# Design review: a minibinder against a DUF2493 domain-containing protein

Target, a DUF2493 domain-containing protein from a marine sediment metagenome: MKVIIAGSRQIMNYQLVSAVISNTLSKYNIQITEIVSGCAGGVDTLGEQWALEHGVKVEPFPALWDDITVPNALIRTNKFGKQYNARAGFQRNEKMAQYGDVLIAVWDGESRGTRDMIKAAKSKNLAVYVYNTSIGG

Starting minibinder, 93 residues: QNFDKAKLDSLMDEVLELQEKLAKAIEKDGGDSTMYKELIDDIKKAKSDKDRLLLMNIFLWPAEDVIAPKDKALWRKASKKFDKAEEIWEASQ

The site was rich in basic side chains. Binder helix 2 and the preceding loop lay along the target's R76 to K79 stretch. Helix 3 covered the target surface around G89, F90 and G113 and reached R9, while helix 4 faced target E110, R112, R115 and K119.

All structures and binding outcomes here were computed, and none was checked by experiment. Each mutant was compared with the parent sequence, meaning the best design at that point. Mutations always refer to the binder.

## Helix 2 and the target's R76 strand

D42G removed a helix 2 aspartate that formed a salt bridge with target R76. Computed binding went down, and the mutation was dropped. Glycine made no lasting contact with the target, and binder E38 also stopped resting against that arginine. The missing charge pair probably mattered, and glycine may have loosened the helix as well.

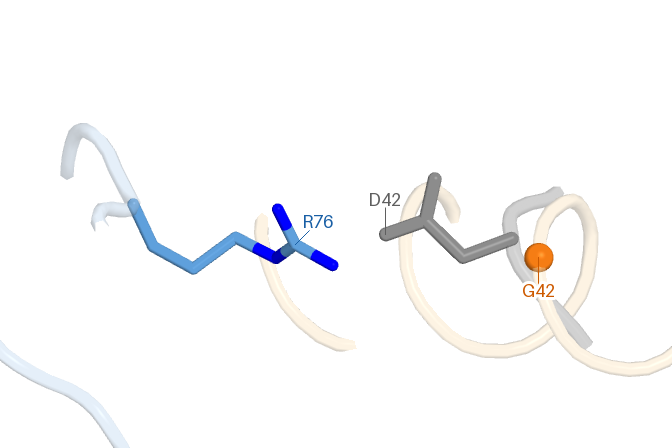
D42G beside target R76, with the old side chain in gray, the new one in orange and the target in blue. Here and below, any dashes link polar atoms that lie close in one sampled model; some don't hold up in repeat predictions, and the text doesn't count them.

E38Q replaced the glutamate one turn earlier, which lay against target R76, with its neutral amide. Predicted binding held about level, so the parent sequence stayed. Glutamine kept that contact and added hydrogen bonds to target T77, including its backbone. These may have done little more than replace bonds to water.

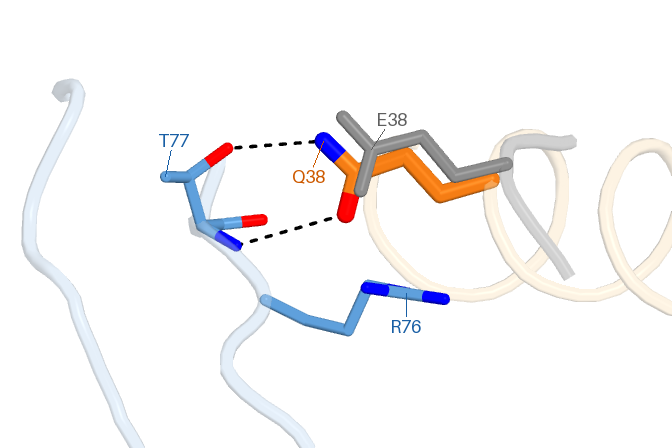
E38Q with target R76 and T77.

## Helix 3 and its flanking contacts

The next mutant combined E38Q with E64Q and E90D. On helix 3, E64 hydrogen-bonded to the backbone of target R112 but sat near the acidic target D108; on helix 4, E90 paired with target K119. Computed binding went up, and all three mutations entered the parent sequence. Binder Q38 bonded to target T77, D90 retained the salt bridge, and Q64 kept the backbone bond without the negative charge. Relief of repulsion was a plausible cause, although E64Q was not tested alone.

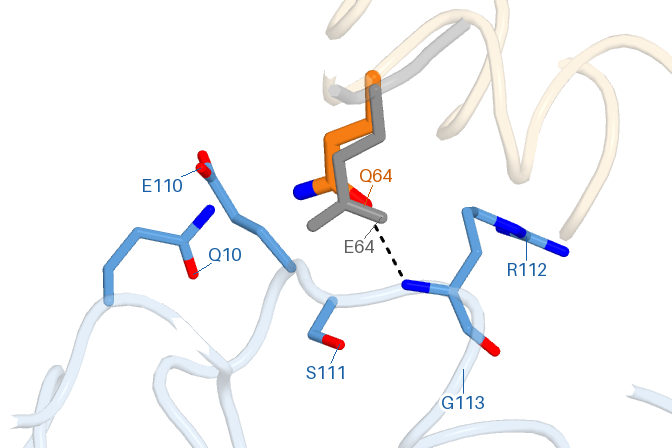
E64Q among target Q10, E110, S111, R112 and G113.

Q64I put a branched hydrophobic residue in place of the glutamine bonded to the target R112 backbone. This lowered predicted binding, and Q64 stayed. Isoleucine found no stable partner on the target, suggesting that the position needed a side chain able to hydrogen-bond.

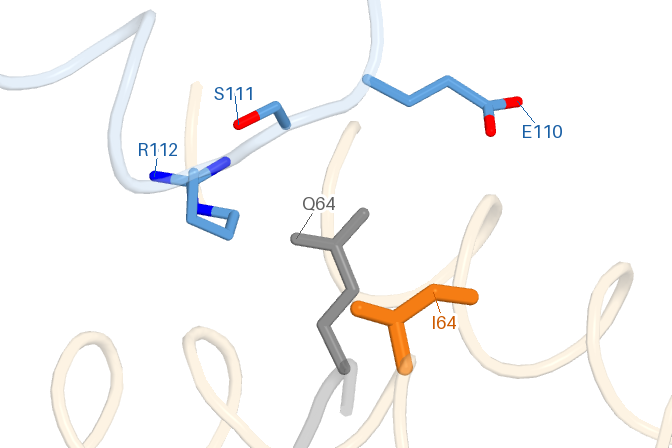
Q64I beside target E110, S111 and R112.

M35Q, W61N and D90E came together. Binder M35 had touched target Y84 in the starting design, D90 paired with target K119, and W61 on helix 3 spread across target G89, F90, R112, G113 and D116. Computed binding fell, and none was kept. Binder Q35 only grazed the target, N61 reached just target R112, and E90 preserved the salt bridge. Losing the broad tryptophan surface was a likely cost, but this mutant could not separate the three effects.

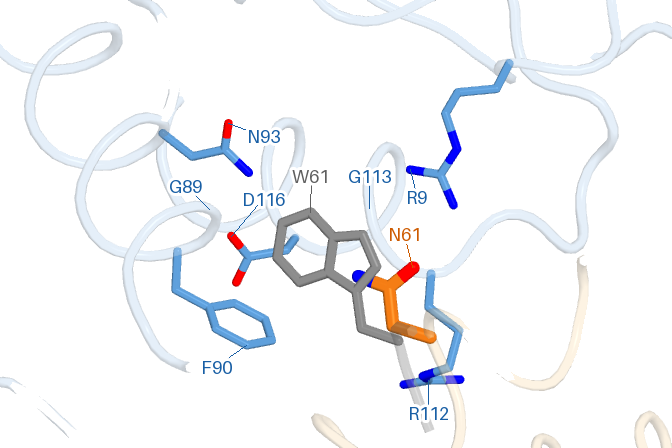
W61N with surrounding target residues, including G89, F90, R112, G113 and D116.

L54M and P62F changed two helix 3 residues: L54 brushed target R87, and P62 had no persistent target contact. Modelled binding rose, and both were carried forward. Methionine settled against target R87, phenylalanine met target W65, Y84 and A86, and binder Q64 gained contact with target S111. Added packing and the removal of a proline from a helix could both have helped, with each mutation's share unresolved.

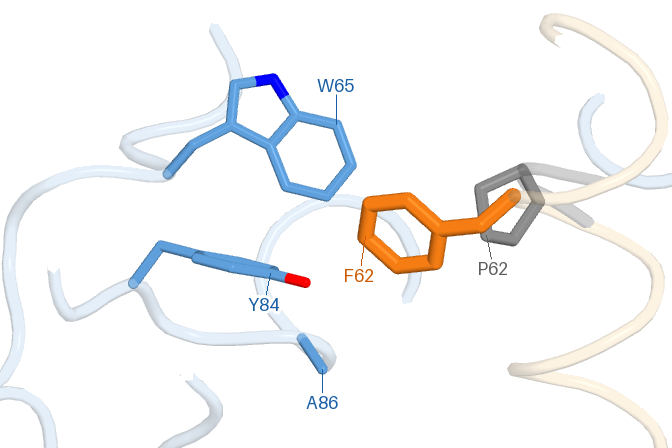
P62F with target W65, Y84 and A86.

## The target's arginines and the S111 loop

D65Q and D83R altered two aspartates. Binder D65 formed a salt bridge with target R9, while D83 on helix 4 bridged target R112 and R115. Computed binding dropped steeply, and the pair was discarded. No reliable pose emerged, so the new contacts were unknown. Removing two acids and placing an arginine among target arginines probably spoiled the charge match.

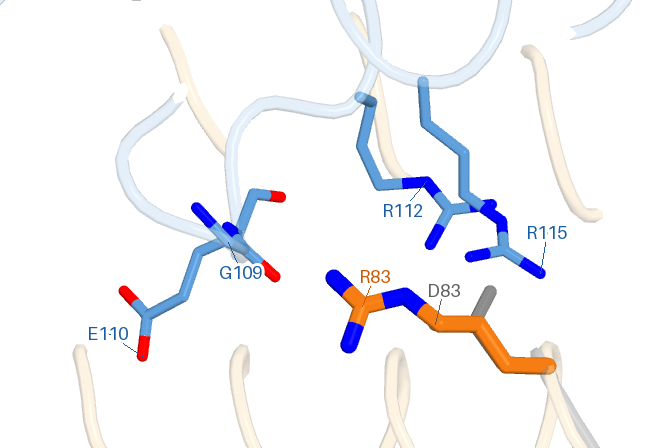
D83R, overlaid on the parent sequence's pose, with target G109, E110, R112 and R115.

D83L exchanged only the aspartate between target R112 and R115, this time for an uncharged residue. The result was a large fall in predicted binding, and D83 was retained. Leucine still touched target R115, but both salt bridges vanished, and binder L60 and S79 lost their contacts with target R112. The carboxylate appeared both to attract the arginines and to hold one in place for its neighbours.

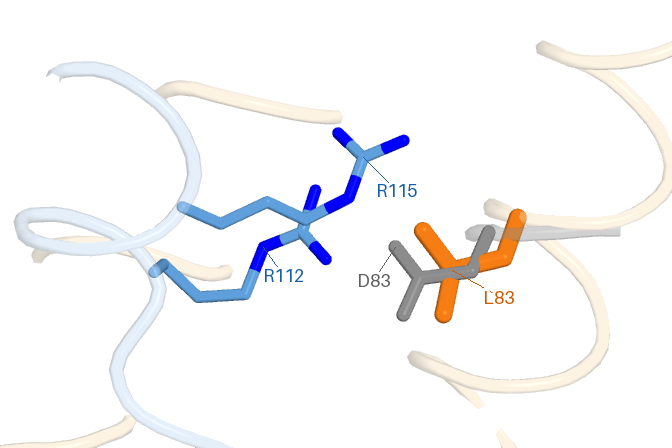
D83L with target R112 and R115.

Q64M substituted a flexible, nonpolar chain for the glutamine, which now touched target S111 as well as bonding to the R112 backbone. Computed binding went down, leaving the parent sequence unchanged. Methionine kept the S111 contact but lacked the hydrogen bond. As with isoleucine, the missing polar group was the likely cause.

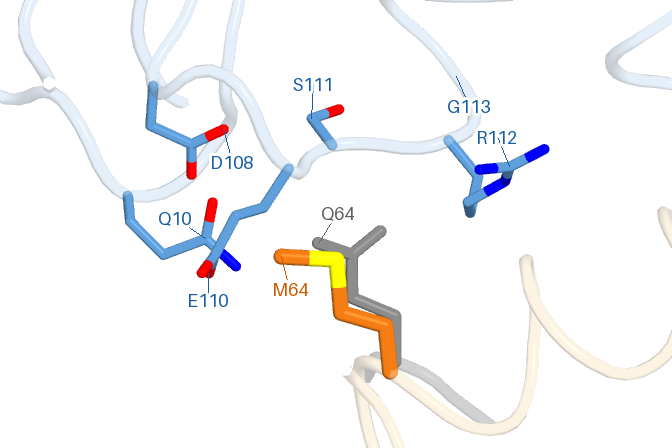
Q64M near target residues including D108, E110, S111 and R112.

## The edge at target N78 and K79

T34H placed a larger, ring-bearing residue on helix 2, where threonine lay against target N78 and K79. Predicted binding was essentially unchanged, and the mutation was not adopted. Histidine touched only K79, and some nearby contacts slipped, including the bond from binder Q38 to the target T77 backbone. This edge seemed to tolerate some rearrangement.

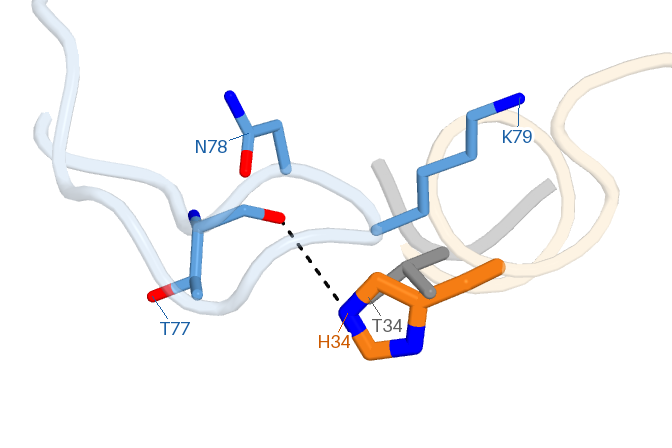
T34H beside target T77, N78 and K79.

## The surface around target F90

W61N was next made alone, at the tryptophan covering target G89, F90, G113 and D116. Computed binding declined, so W61 stayed. Asparagine touched target F90 and R112 but left the glycines and D116 uncovered. Glycines expose backbone on which a flat ring can lie, and the small amide probably could not span that surface.

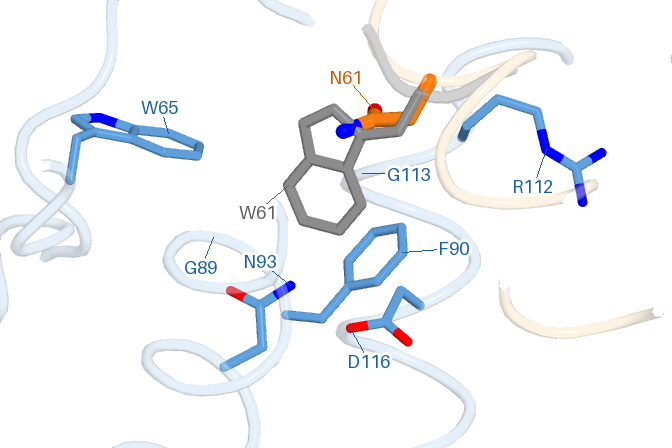
W61N amid target residues including G89, F90, R112, G113 and D116.

N57R changed a helix 3 asparagine that leaned on target F90 and hydrogen-bonded to target R112. Modelled binding went down sharply, and the mutant was set aside. Arginine still reached F90, but it lost the hydrogen bond and brought a positive charge close to target K119. Repulsion likely compounded the missing bond.

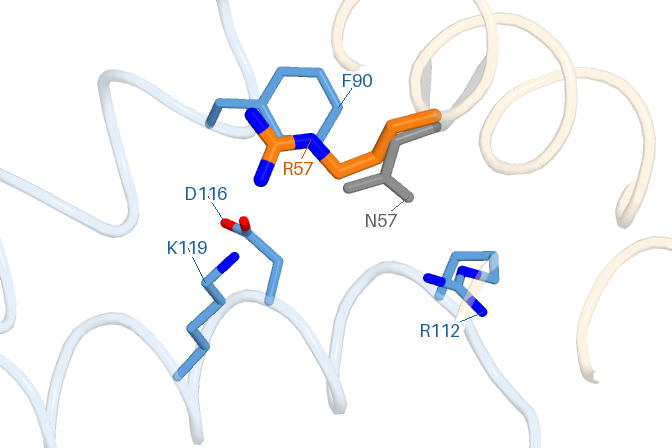
N57R with target F90, R112, D116 and K119.

## Salt bridges and aromatic contacts across the site

D42N, D65S and E86D changed an acid on each contacting helix. Binder D42 paired with target R76, D65 with target R9, and E86 with target R115 and K119. Computed binding fell a long way, and none of the three was kept. The shorter D86 held both its salt bridges, whereas N42 scarcely reached its arginine and S65 made no regular contact. The two neutralized acids were the likelier causes, though their effects were not separated.

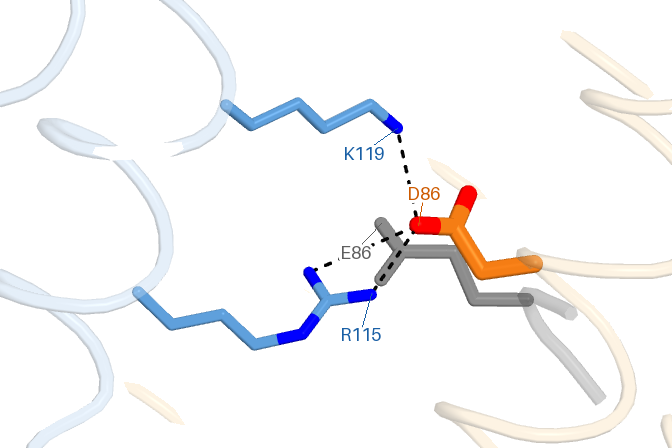
E86D facing target R115 and K119.

F62W enlarged the helix 3 ring that contacted target W65, Y84 and A86. Predicted binding went up, and this mutant became the parent sequence. Tryptophan gave up Y84 but stayed against W65 and A86, adding a hydrogen bond to the A86 backbone. Its indole NH, a donor that phenylalanine lacks, probably accounted for the gain.

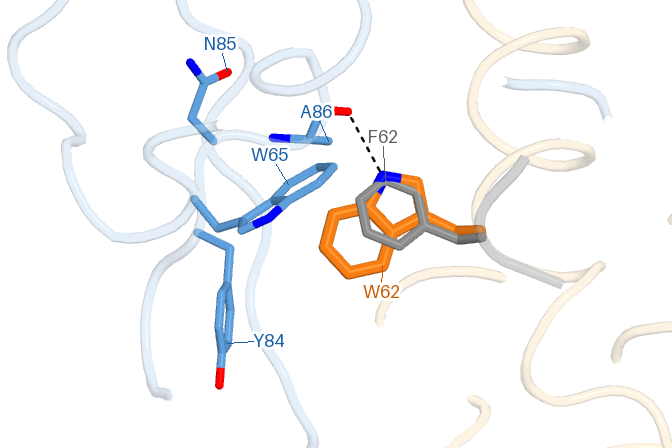
F62W with target W65, Y84, N85 and A86.

W61E and D90E were tried as a pair. Binder W61 lay over target G89, F90, R112, G113 and D116, and D90 was paired with target K119. A steep drop in computed binding followed, and both were rejected. Binder E90 kept the salt bridge, while E61 touched target R112 and bonded to the G113 backbone without covering the rest of the patch. In light of W61N, lost ring packing was the probable main cost, even with an acid in this basic site.

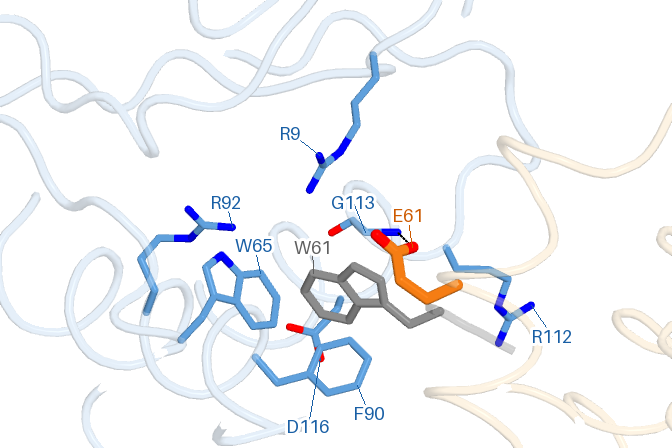
W61E near target residues including F90, R92, R112, G113 and D116.

D42T put threonine in place of the aspartate paired with target R76. Computed binding decreased greatly, and D42 remained. Threonine hydrogen-bonded to the arginine but offered no charge, and binder L60, S79 and F82 lost contact with target R112. Together with D42G, this pointed to a need for the salt bridge, though the local contacts did not explain the distant losses.

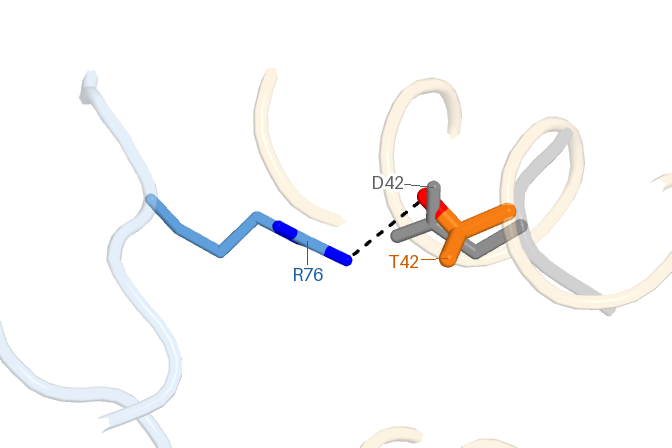
D42T beside target R76.

W61F offered a smaller aromatic ring where tryptophan spanned target G89, F90, R112, G113 and D116. Predicted binding went down, and tryptophan was kept. Phenylalanine held F90, R112 and G113 and picked up target W65, but missed G89 and D116. The full reach of the indole seemed to matter beyond aromatic character alone.

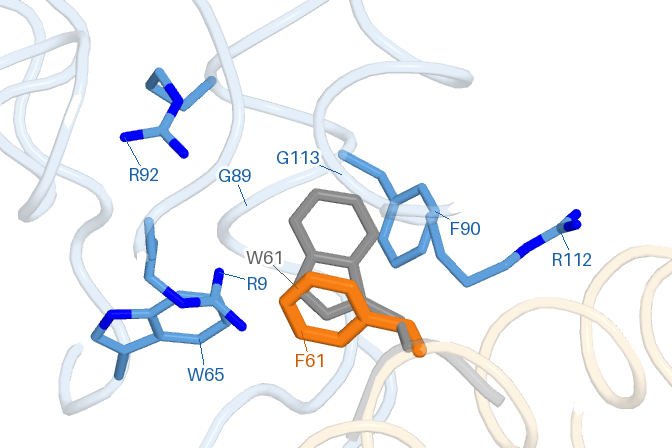
W61F among target residues including W65, G89, F90, R112 and G113.

## The whole interface

The best design was the F62W mutant, which differed from the start by E38Q, L54M, P62W, E64Q and E90D. Its computed binding was far above that of the starting design, and its interface was predicted with confidence.

Final sequence: QNFDKAKLDSLMDEVLELQEKLAKAIEKDGGDSTMYKQLIDDIKKAKSDKDRLMLMNIFLWWAQDVIAPKDKALWRKASKKFDKAEEIWDASQ

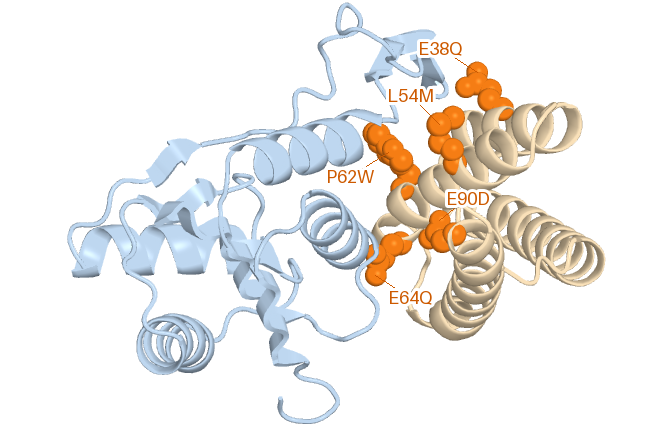
The final complex, with the target in pale blue, the binder in pale orange and side chains that differ from the start as orange spheres.

The predictions favored an aromatic centre on helix 3, with tryptophan at binder position 61 covering target G89, F90 and G113, and another at 62 meeting target W65 and bonding to the A86 backbone. Beside these they favored neutral hydrogen-bonding residues, asparagine at 57 and glutamine at 64, both engaging target R112.

Around that centre, the models preferred acids opposite the target's basic residues. The clearest cases were binder D42 against target R76 and binder D83 against target R112 and R115. Support for binder D65 and M54 came only from combined mutations. Either acid formed salt bridges at binder positions 86 and 90, and positions 34 and 38 tolerated the polar replacements tried.

The changes to avoid, on these predictions, were removing the acid at 42 or 83, shrinking the tryptophan at 61, making 64 hydrophobic, and adding positive charge opposite target R112, R115 and K119.